# Designing a minibinder for KdsC: what does this charged helical site ask for?

How do you hold on to a protein surface where greasy patches sit among positive charges, with an acid in the middle? That is the problem this site poses. A binder helix laid across it needs nonpolar side chains for the patches, polar or charged partners for the rest, and enough restraint that the two don't get in each other's way.

The target is 3-deoxy-D-manno-octulosonate 8-phosphate phosphatase KdsC from Pseudomonadota, an enzyme of the pathway that supplies a sugar for bacterial lipopolysaccharide. The binder is a 73-residue minibinder. Every structure and every outcome described here is a computer prediction; none has been measured.

Target sequence: MTGLDFPADVLVRAKRIRLIGFDIDGVMTDGGLYFSGDGELCKRFQVQDGFGLKLLMQAGIEVVVITGRDSAIVTRRARDLGIAEVHQNVPDKRACLDALLAKRQLQWPEAAYLGDDWPDLGVLRRVGLSAAPANADRIVSQHVHWQTPRAGGQGAVRDVCDLLLIAQGHYQRLLESHL

Starting binder sequence: SRRAARALQRLQERIGLRDVDRAFPDPELRAKARAIVRAEYRSMAERGNFILDPAEADEKRRTFLDYLLDYFE

Modelled complex:
């Protein structure tokens, strides 16, 4: 995959990652909230993001979801993708991820996170590889190691999946298994 | 304080390059590792992401060396 250029400093960080955390709204979605008087109506996910997440898990990189909201739609999407660690209603994302890492005997340099807004900053400043979608908050974009070429809900998650798979030497073999 | 932050960043880059020179005896790997250190600090500067606390800056510099050592292992 010679057409994908990642910055060398980002690739160096990506090689050590064993676990990656994702926000939902503005990361796996475009940030649109679709509500009625009865509550949440829907969320729109990107199918290529889903495939990328499955490839990460096949490569042995753990995927976790950490969101401040509570949504049955998120629970369903995570189940369909095989994501076991879904943490909703999280007021302190850094403390949440810290506990997950400790349980796995992982250190912060072995964690990555893709986030888009101020509640993600505590995590983004601690992880070994921090990323933000192309349309992330301006301040968040300043504090990450890498901004994805694509926006939230538009392939940002897949961009990070591709980065990790390339950095760890899994991308070509997984691609070839589908040719 | 913006001048102080930029000065701190320039100092940290210089120290990082010296760390690479000591850690990588192979000239070819050393040149690659040096280029990567420069890319890291350029990326931070381009985004305006300056670390104001000297102790934090030291820690992040040392951590990045560990990434480089692992990467070229």
């Amino acid at each position: 995959m010679t057409g994908l250029d990642f910055p060398a400093d980002v690739l160096v960080r990506a090689k050590r990652i064993r676990l990656i955390g994702f926000d939902i709204d503005g990361v796996m979605t475009d940030g649109g909230l679709y509500f009625s008087g009865d509550g949440e109506l829907c969320k729109r996910f990107q199918v290529q993001d889903g495939f990328g997440l499955k490839l990460l898990m096949q490569a042995g990189i753990e995927v976790v979801v950490i969101t401040g909201r509570d949504s049955a739609i998120v629970t369903r999407r995570a189940r369909d993708l095989g994501i076991a660690e879904v943490h909703q209603n999280v007021p302190d994302k850094r403390a949440c991820l810290d506990a997950l890492l400790a349980k796995r005997q992982l250190q912060w340099p072995e964690a990555a996170y893709l986030g888009d807004d101020w509640p993600d900053l505590g995590v983004l400043r601690r992880v070994g590889l921090s990323a933000a979608p192309a349309n992330a908050d301006r301040i968040v974009s300043q504090h990450v190691h890498w901004q994805t070429p694509r926006a939230g809900g538009q392939g940002a998650v897949r961009d990070v999946c591709d980065l990790l798979l390339i950095a760890q030497g899994h991308y070509q073999r997984l691609l070839e298994s589908h040719l | 304080s913006r001048r102080a932050a930029r000065a701190l960043q320039r100092l940290q880059e210089r120290i990082g390059l010296r760390d690479v020179d000591r850690a990588f005896p192979d000239p070819e790997l050393r040149a690659k590792a040096r280029a990567i250190v420069r890319a890291e600090y350029r990326s931070m500067a381009e985004r305006g992401n300056f670390i104001l606390d000297p102790a934090e800056a030291d820690e992040k510099r040392r951590t990045f060396l560990d990434y480089l050592l692992d990467y070229f292992e």

The target's part of the site is mostly helical: A8, D9, L11, V12, R13 and K15, with R16 just after, P109 and R125 nearby, and a polar edge running from S141 to Q147. The binder covers it with its second and third helices.

On helix 2, the binder's I36 sits against the target's A8, D9 and V12. E40 pairs with R13 but also lies close to D9, a like charge. R47 reaches the edge, touching Q142 and H145 and hydrogen-bonding to the backbone of V144. In the loop that follows, N49 contacts Q142 and H143 and hydrogen-bonds to the backbone of Q142.

On helix 3, E56 forms a salt bridge with R125, and K60 hydrogen-bonds to that residue's backbone. F64, Y67, L68 and Y71 supply most of the nonpolar surface, centered on V12. This starting design is the first current lead.

## A to K at position 39, E to N at position 40

Both edits are on helix 2. A39 only grazes the target's D9, while E40 rests against D9 and makes the salt bridge with R13.

This design is expected to be a much weaker binder, so the current lead stays. The model no longer settles on a reliable arrangement of the two proteins, so there are no new contacts to read. Asparagine is neutral and cannot keep the salt bridge with R13, which may contribute, but the added lysine next door could matter as much.

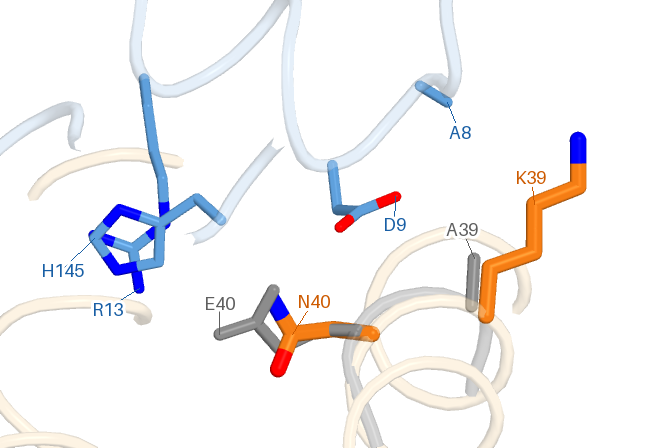
Close-up of E40N and A39K laid onto the earlier design's pose, with the old side chains in gray, the new ones in orange and the target's A8, D9, R13 and H145 in blue. These views use one predicted model apiece and draw its polar contacts as dashes; the text follows the consensus of the predictions, so the two can differ.

## E to K at position 56, F to L at position 64

Both residues are on helix 3. E56 holds the target's R125 through a salt bridge, and F64 lies against D9 and R13.

Predicted binding is greatly reduced, and the current lead is kept. Again the docked arrangement is too uncertain to interpret. Lysine would put a positive charge where the target already has one, a likely source of repulsion. Leucine is still nonpolar but lacks the aromatic ring, and its share of the loss can't be separated out.

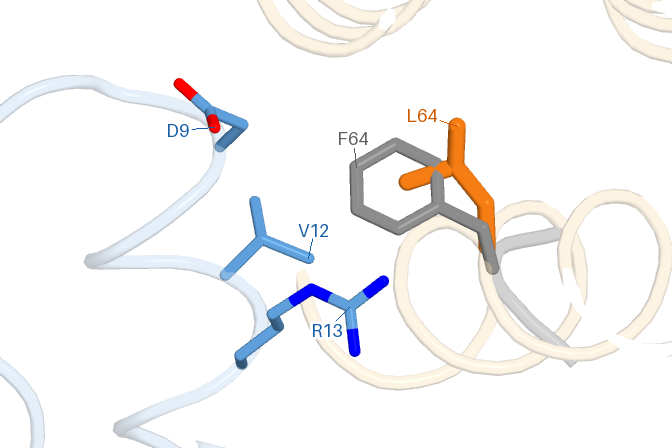
Close-up of F64L laid onto the earlier design's pose, with the target's D9, V12 and R13.

## K to L at position 60, T to Q at position 63

K60, on helix 3, hydrogen-bonds to the backbone of the target's R125. T63 is a near neighbor that just reaches P109.

The pair is predicted to destabilize the complex strongly, and the current lead does not change. No dependable interface comes out of the model. Leucine has no polar group with which to replace lysine's hydrogen bond, which probably hurts; the effect of the larger glutamine is unknown.

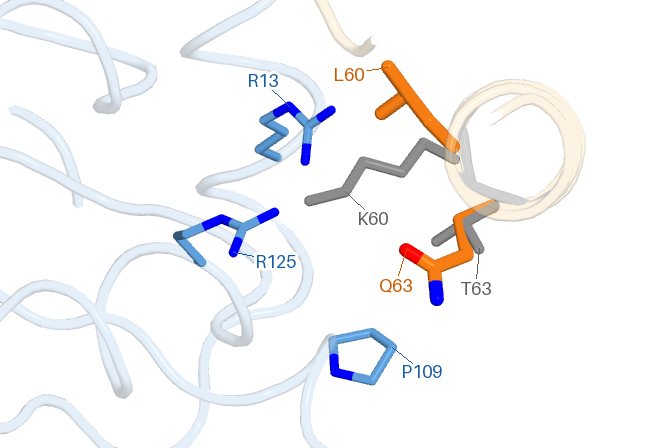
Close-up of K60L and T63Q laid onto the earlier design's pose, with the target's R13, P109 and R125.

## E to Q at position 56, Y to W at position 67

E56 is the salt-bridge partner of the target's R125. Y67, further along helix 3, covers a broad patch made of V12, R13, R16 and P109.

This design is expected to bind far more weakly, so the current lead survives. The predicted placement is unreliable, and the fate of those contacts is unknown. Glutamine keeps roughly the size of glutamate but loses the charge that R125 pairs with. Tryptophan is bulkier than tyrosine and may also be a burden, but the two edits are not separated.

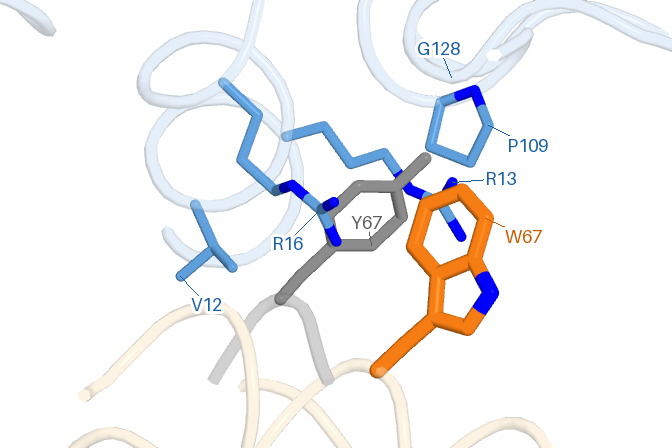
Close-up of Y67W with the target's V12, R13, R16, P109 and G128.

## E to Q at position 40, L to R at position 69

E40 returns, with its salt bridge to the target's R13 and its uneasy closeness to D9. L69, on helix 3, has no lasting contact with the target.

A large drop in predicted binding follows, and the current lead remains in place. The model gives no trustworthy interface. Glutamine gives up the charge that pairs with R13, but swapping a nonpolar leucine for a charged arginine could equally disturb the binder itself. The contacts cannot say which matters.

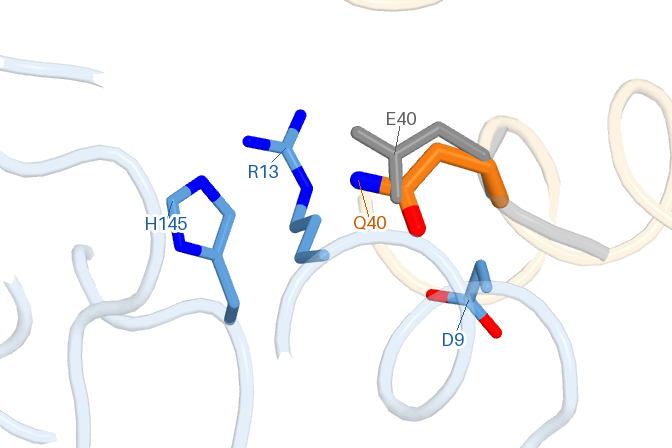
Close-up of E40Q laid onto the earlier design's pose, with the target's D9, R13 and H145.

## G to A at position 16, Y to L at position 67

G16 is on helix 1, away from the target. Y67 covers the target's V12, R13, R16 and P109.

Predicted binding is improved, and this design becomes the current lead. A16 still touches nothing on the target. L67 makes fewer contacts than the tyrosine did, keeping R13 and R16 but giving up V12 and P109. A smaller, fully nonpolar side chain may simply suit this spot better, though alanine's usual preference for helices over glycine could also be helping.

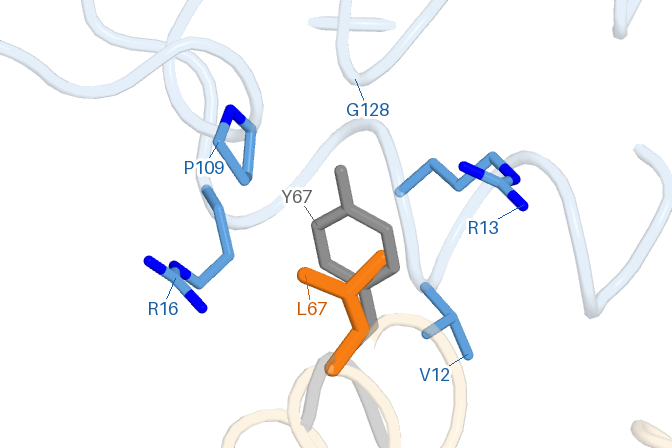
Close-up of Y67L with the target's V12, R13, R16, P109 and G128.

## Q to N at position 9, E to D at position 40

Q9 is on helix 1 and does not meet the target. E40 still touches D9 and pairs with R13.

The edited protein is expected to be a stronger binder and takes over as the current lead. N9 remains clear of the target. D40 repeats every contact of the glutamate, including the salt bridge with R13 and the closeness to D9. Elsewhere, the binder's N49 now hydrogen-bonds to H143, T63 rests on P109, and Y71 adds L11 to its contacts. Aspartate keeps the charge on a shorter side chain, which may let the neighbors settle, but that is only an inference.

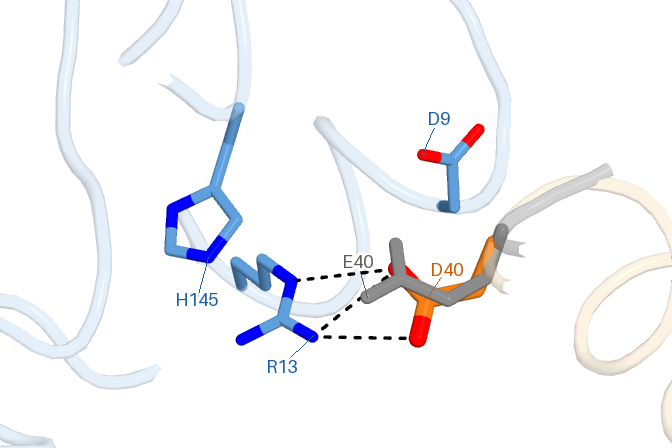
Close-up of E40D with the target's D9, R13 and H145.

## S to T at position 43, N to L at position 49

S43, on helix 2, just brushes the target's D9 and H145. N49, in the loop, lies against Q142 and hydrogen-bonds to H143.

These edits are predicted to destabilize the complex by a wide margin, so the current lead is retained. This time the new contacts can be read. T43 gains a hydrogen bond to D9 and rests on H145, while L49 touches H143 and H145. The binder's A39 also meets D9, and D70 forms a salt bridge with R16. Against that, E56 loses its salt bridge with R125, F64 leaves D9, and L67 leaves R13. Leucine cannot replace asparagine's hydrogen bond at this polar edge, and the local gains appear to come at the cost of helix 3.

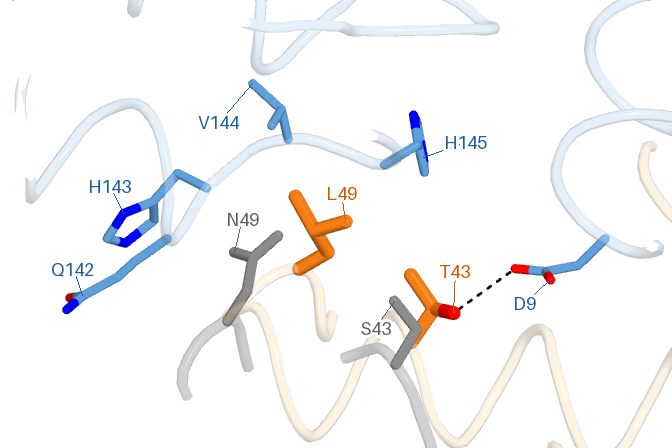
Close-up of N49L and S43T with the target's D9, Q142, H143, V144 and H145.

## D to Q at position 40, N to V at position 49

D40 pairs with the target's R13 and sits near D9. N49 contacts Q142 and hydrogen-bonds to H143.

Predicted binding is essentially unchanged, and the current lead is not replaced. Q40 still touches D9 and trades the salt bridge with R13 for a hydrogen bond. V49 rests on Q142 and H143 without the hydrogen bond, and R47 loses its own to the backbone of V144. Glutamine's polarity may partly make up for the missing charge, and it no longer sets an acid beside D9. So a salt bridge at position 40 does not look indispensable in this background.

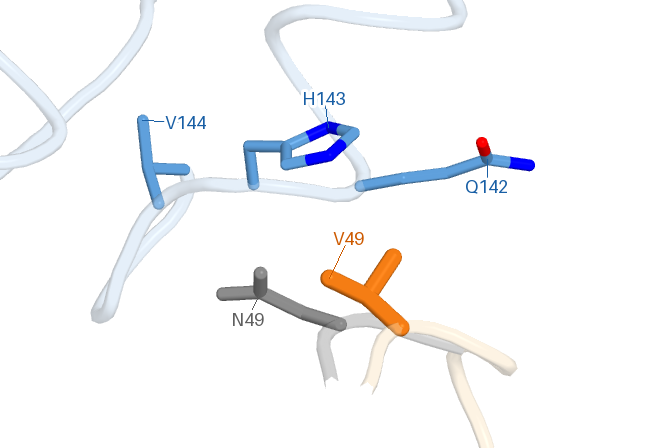
Close-up of N49V with the target's Q142, H143 and V144.

## I to F at position 36, L to V at position 67

I36, on helix 2, fills the space against the target's A8, D9 and V12. L67 lies along R13 and R16.

This design is expected to be a far weaker binder, and the current lead stands. The two proteins have no well-defined arrangement in the model. Phenylalanine is larger than isoleucine and valine is smaller than leucine, so either change in size could upset the fit.

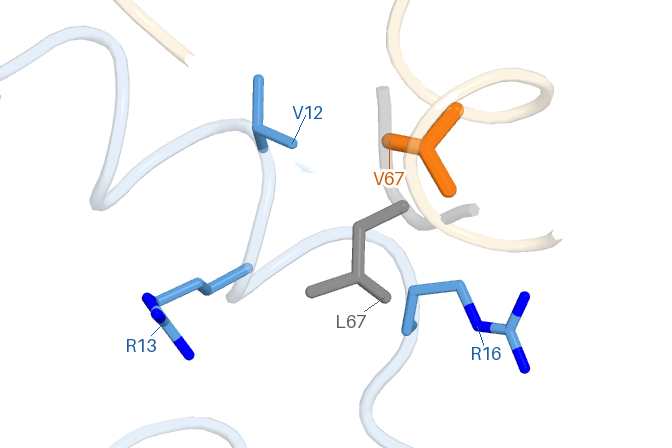
Close-up of L67V with the target's V12, R13 and R16.

## D to E at position 40, Y to D at position 71

D40 has its salt bridge with the target's R13. Y71, near the end of helix 3, covers L11, V12 and K15, and its backbone hydrogen-bonds to K15.

Predicted binding is reduced sharply, leaving the current lead where it was. The interface can't be read from the model. Glutamate was already tolerated at position 40 in the starting design, so the more likely culprit is aspartate at 71, a small charged group in place of a large aromatic one against L11 and V12. That remains an inference, since the edits came together.

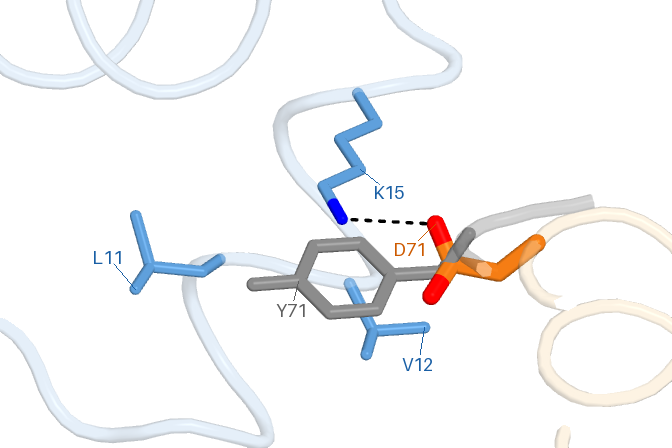
Close-up of Y71D with the target's L11, V12 and K15.

## D to E at position 19, L to Y at position 52

D19 is on helix 1 and L52 is in the loop before helix 3. Neither has a lasting contact with the target.

The new version is predicted to stabilize the complex and becomes the current lead. E19 and Y52 make no lasting target contacts either, so the interface does not explain the gain. An effect on the binder's own fold is possible, but nothing here shows it.

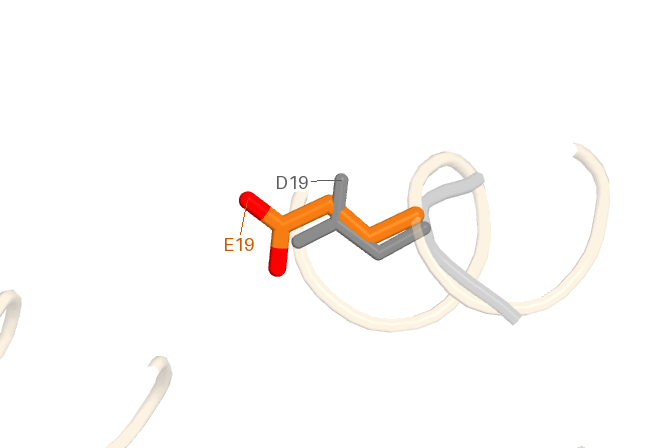
Close-up of D19E, where no target residue is close enough to be drawn.

## R to K at position 6, R to E at position 18

Both arginines are on helix 1, out of the target's reach.

Predicted binding stays about level, and the current lead is carried on. K6 and E18 touch nothing on the target. The first edit keeps the charge and the second reverses it, and neither seems to matter much this far from the site.

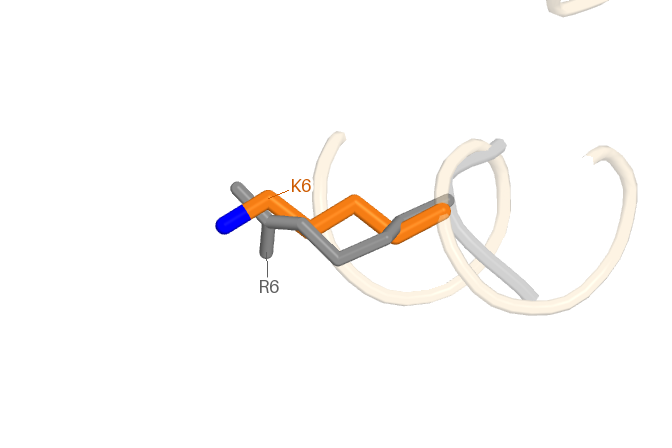
Close-up of R6K, where no target residue is close enough to be drawn.

## R to T at position 47, F to H at position 64

In the current lead, R47 hydrogen-bonds to the backbone of the target's S141 and V144 and rests on Q142. F64 covers D9, V12 and R13.

This one is expected to be a weaker binder, so the current lead holds. T47 only skims Q142, and H64 keeps just a hydrogen bond to D9. The binder's E59 gains a salt bridge with R126, but I36 loses V12, and D40 loses both D9 and R13. Threonine is much shorter than arginine, and histidine is more polar than phenylalanine, so reach and nonpolar cover are both likely to suffer.

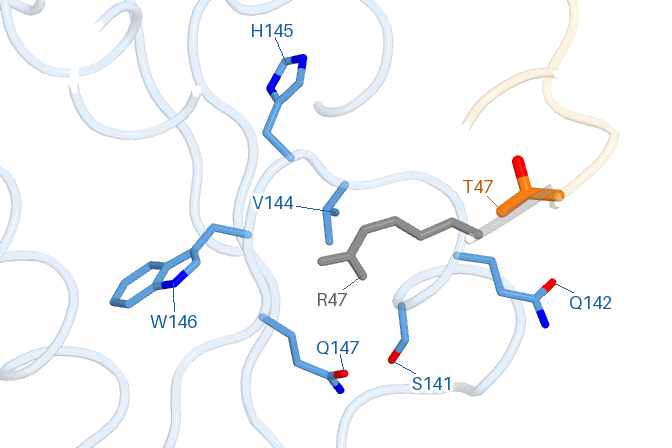
Close-up of R47T with the target's S141, Q142, V144, H145, W146 and Q147.

## N to V at position 49, L to F at position 67

N49 rests on the target's Q142 and H143, and L67 on R13 and R16.

The pair is predicted to destabilize the complex, and the current lead is unchanged. V49 keeps both of asparagine's contacts. F67 actually gains some, reaching V12 and P109 as well as R13 and R16, while D40 loses its contact with D9. More contact at position 67 evidently does not guarantee stronger predicted binding; the bulkier ring may strain its surroundings.

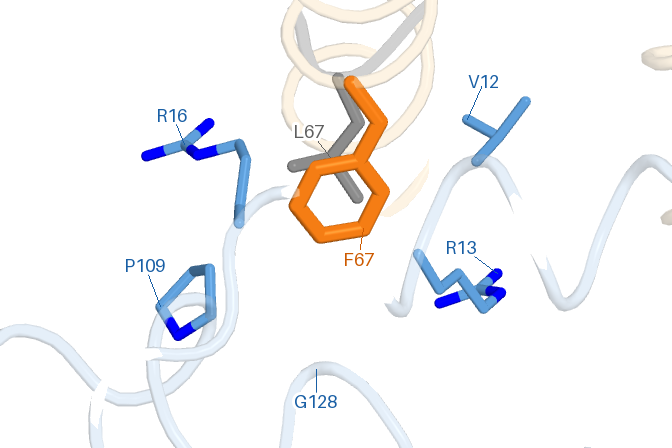
Close-up of L67F with the target's V12, R13, R16, P109 and G128.

## K to N at position 60, T to S at position 63

K60 hydrogen-bonds to the backbone of the target's R125, and T63 rests on P109.

Predicted binding falls steeply, and the current lead is kept. N60 merely skims R13 and S63 has no lasting contact, so both anchors are gone. Asparagine is shorter than lysine, and serine lacks threonine's methyl group, which fits the losses without dividing the blame.

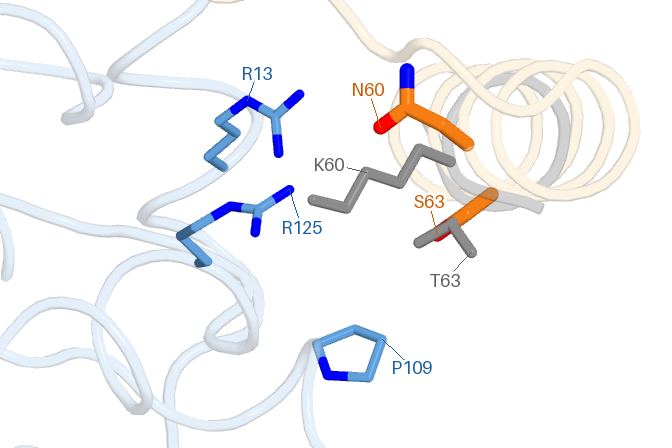
Close-up of K60N and T63S with the target's R13, P109 and R125.

## Where the design ends up

The best design overall is the one that gained E19 and Y52. It differs from the start by Q9N, G16A, D19E, E40D, L52Y and Y67L, and it is expected to be a much stronger binder than the starting design.

Final binder sequence: SRRAARALNRLQERIALREVDRAFPDPELRAKARAIVRADYRSMAERGNFIYDPAEADEKRRTFLDLLLDYFE

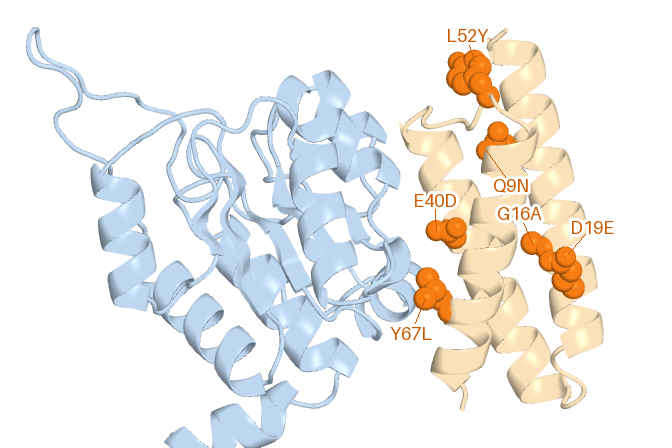
The whole final complex, with the target in pale blue, the binder in pale orange and the side chains that differ from the start as orange spheres.

## What this target wants from a binder

Because every design changed two residues at once, these are leanings in the predictions, not isolated effects.

The predictions favor a nonpolar center on the binder. I36, F64, L68 and Y71 gather around the target's V12, with Y71 also covering L11. Leucine or histidine at 64, phenylalanine at 36 and aspartate at 71 all appeared in designs that lost ground. Position 67 seems to want a nonpolar side chain of middling size: leucine came with a gain, while tryptophan, phenylalanine and valine all came with losses.

Around that center, charge should complement the target. An acid at 56 faces R125, and both lysine and glutamine there accompanied large losses. A lysine at 60 that can reach the backbone of R125 looks valuable, as does a long arginine at 47 for the polar edge. Threonine at 63 is the best-supported choice beside P109.

Position 40 is subtler. Aspartate is the predicted favorite, pairing with R13 despite the nearby D9, yet glutamine held level in one background and sat in a much weaker design in another. At position 49, asparagine is the safe choice; valine keeps the contacts with Q142 and H143, while leucine came with a large loss.

The things to avoid are a positive charge facing R125, a small acid against the nonpolar patch, and bulk added only to collect contacts. Residues far from the target deserve attention too, since one gain came from edits that never touch it, for reasons the contacts leave open.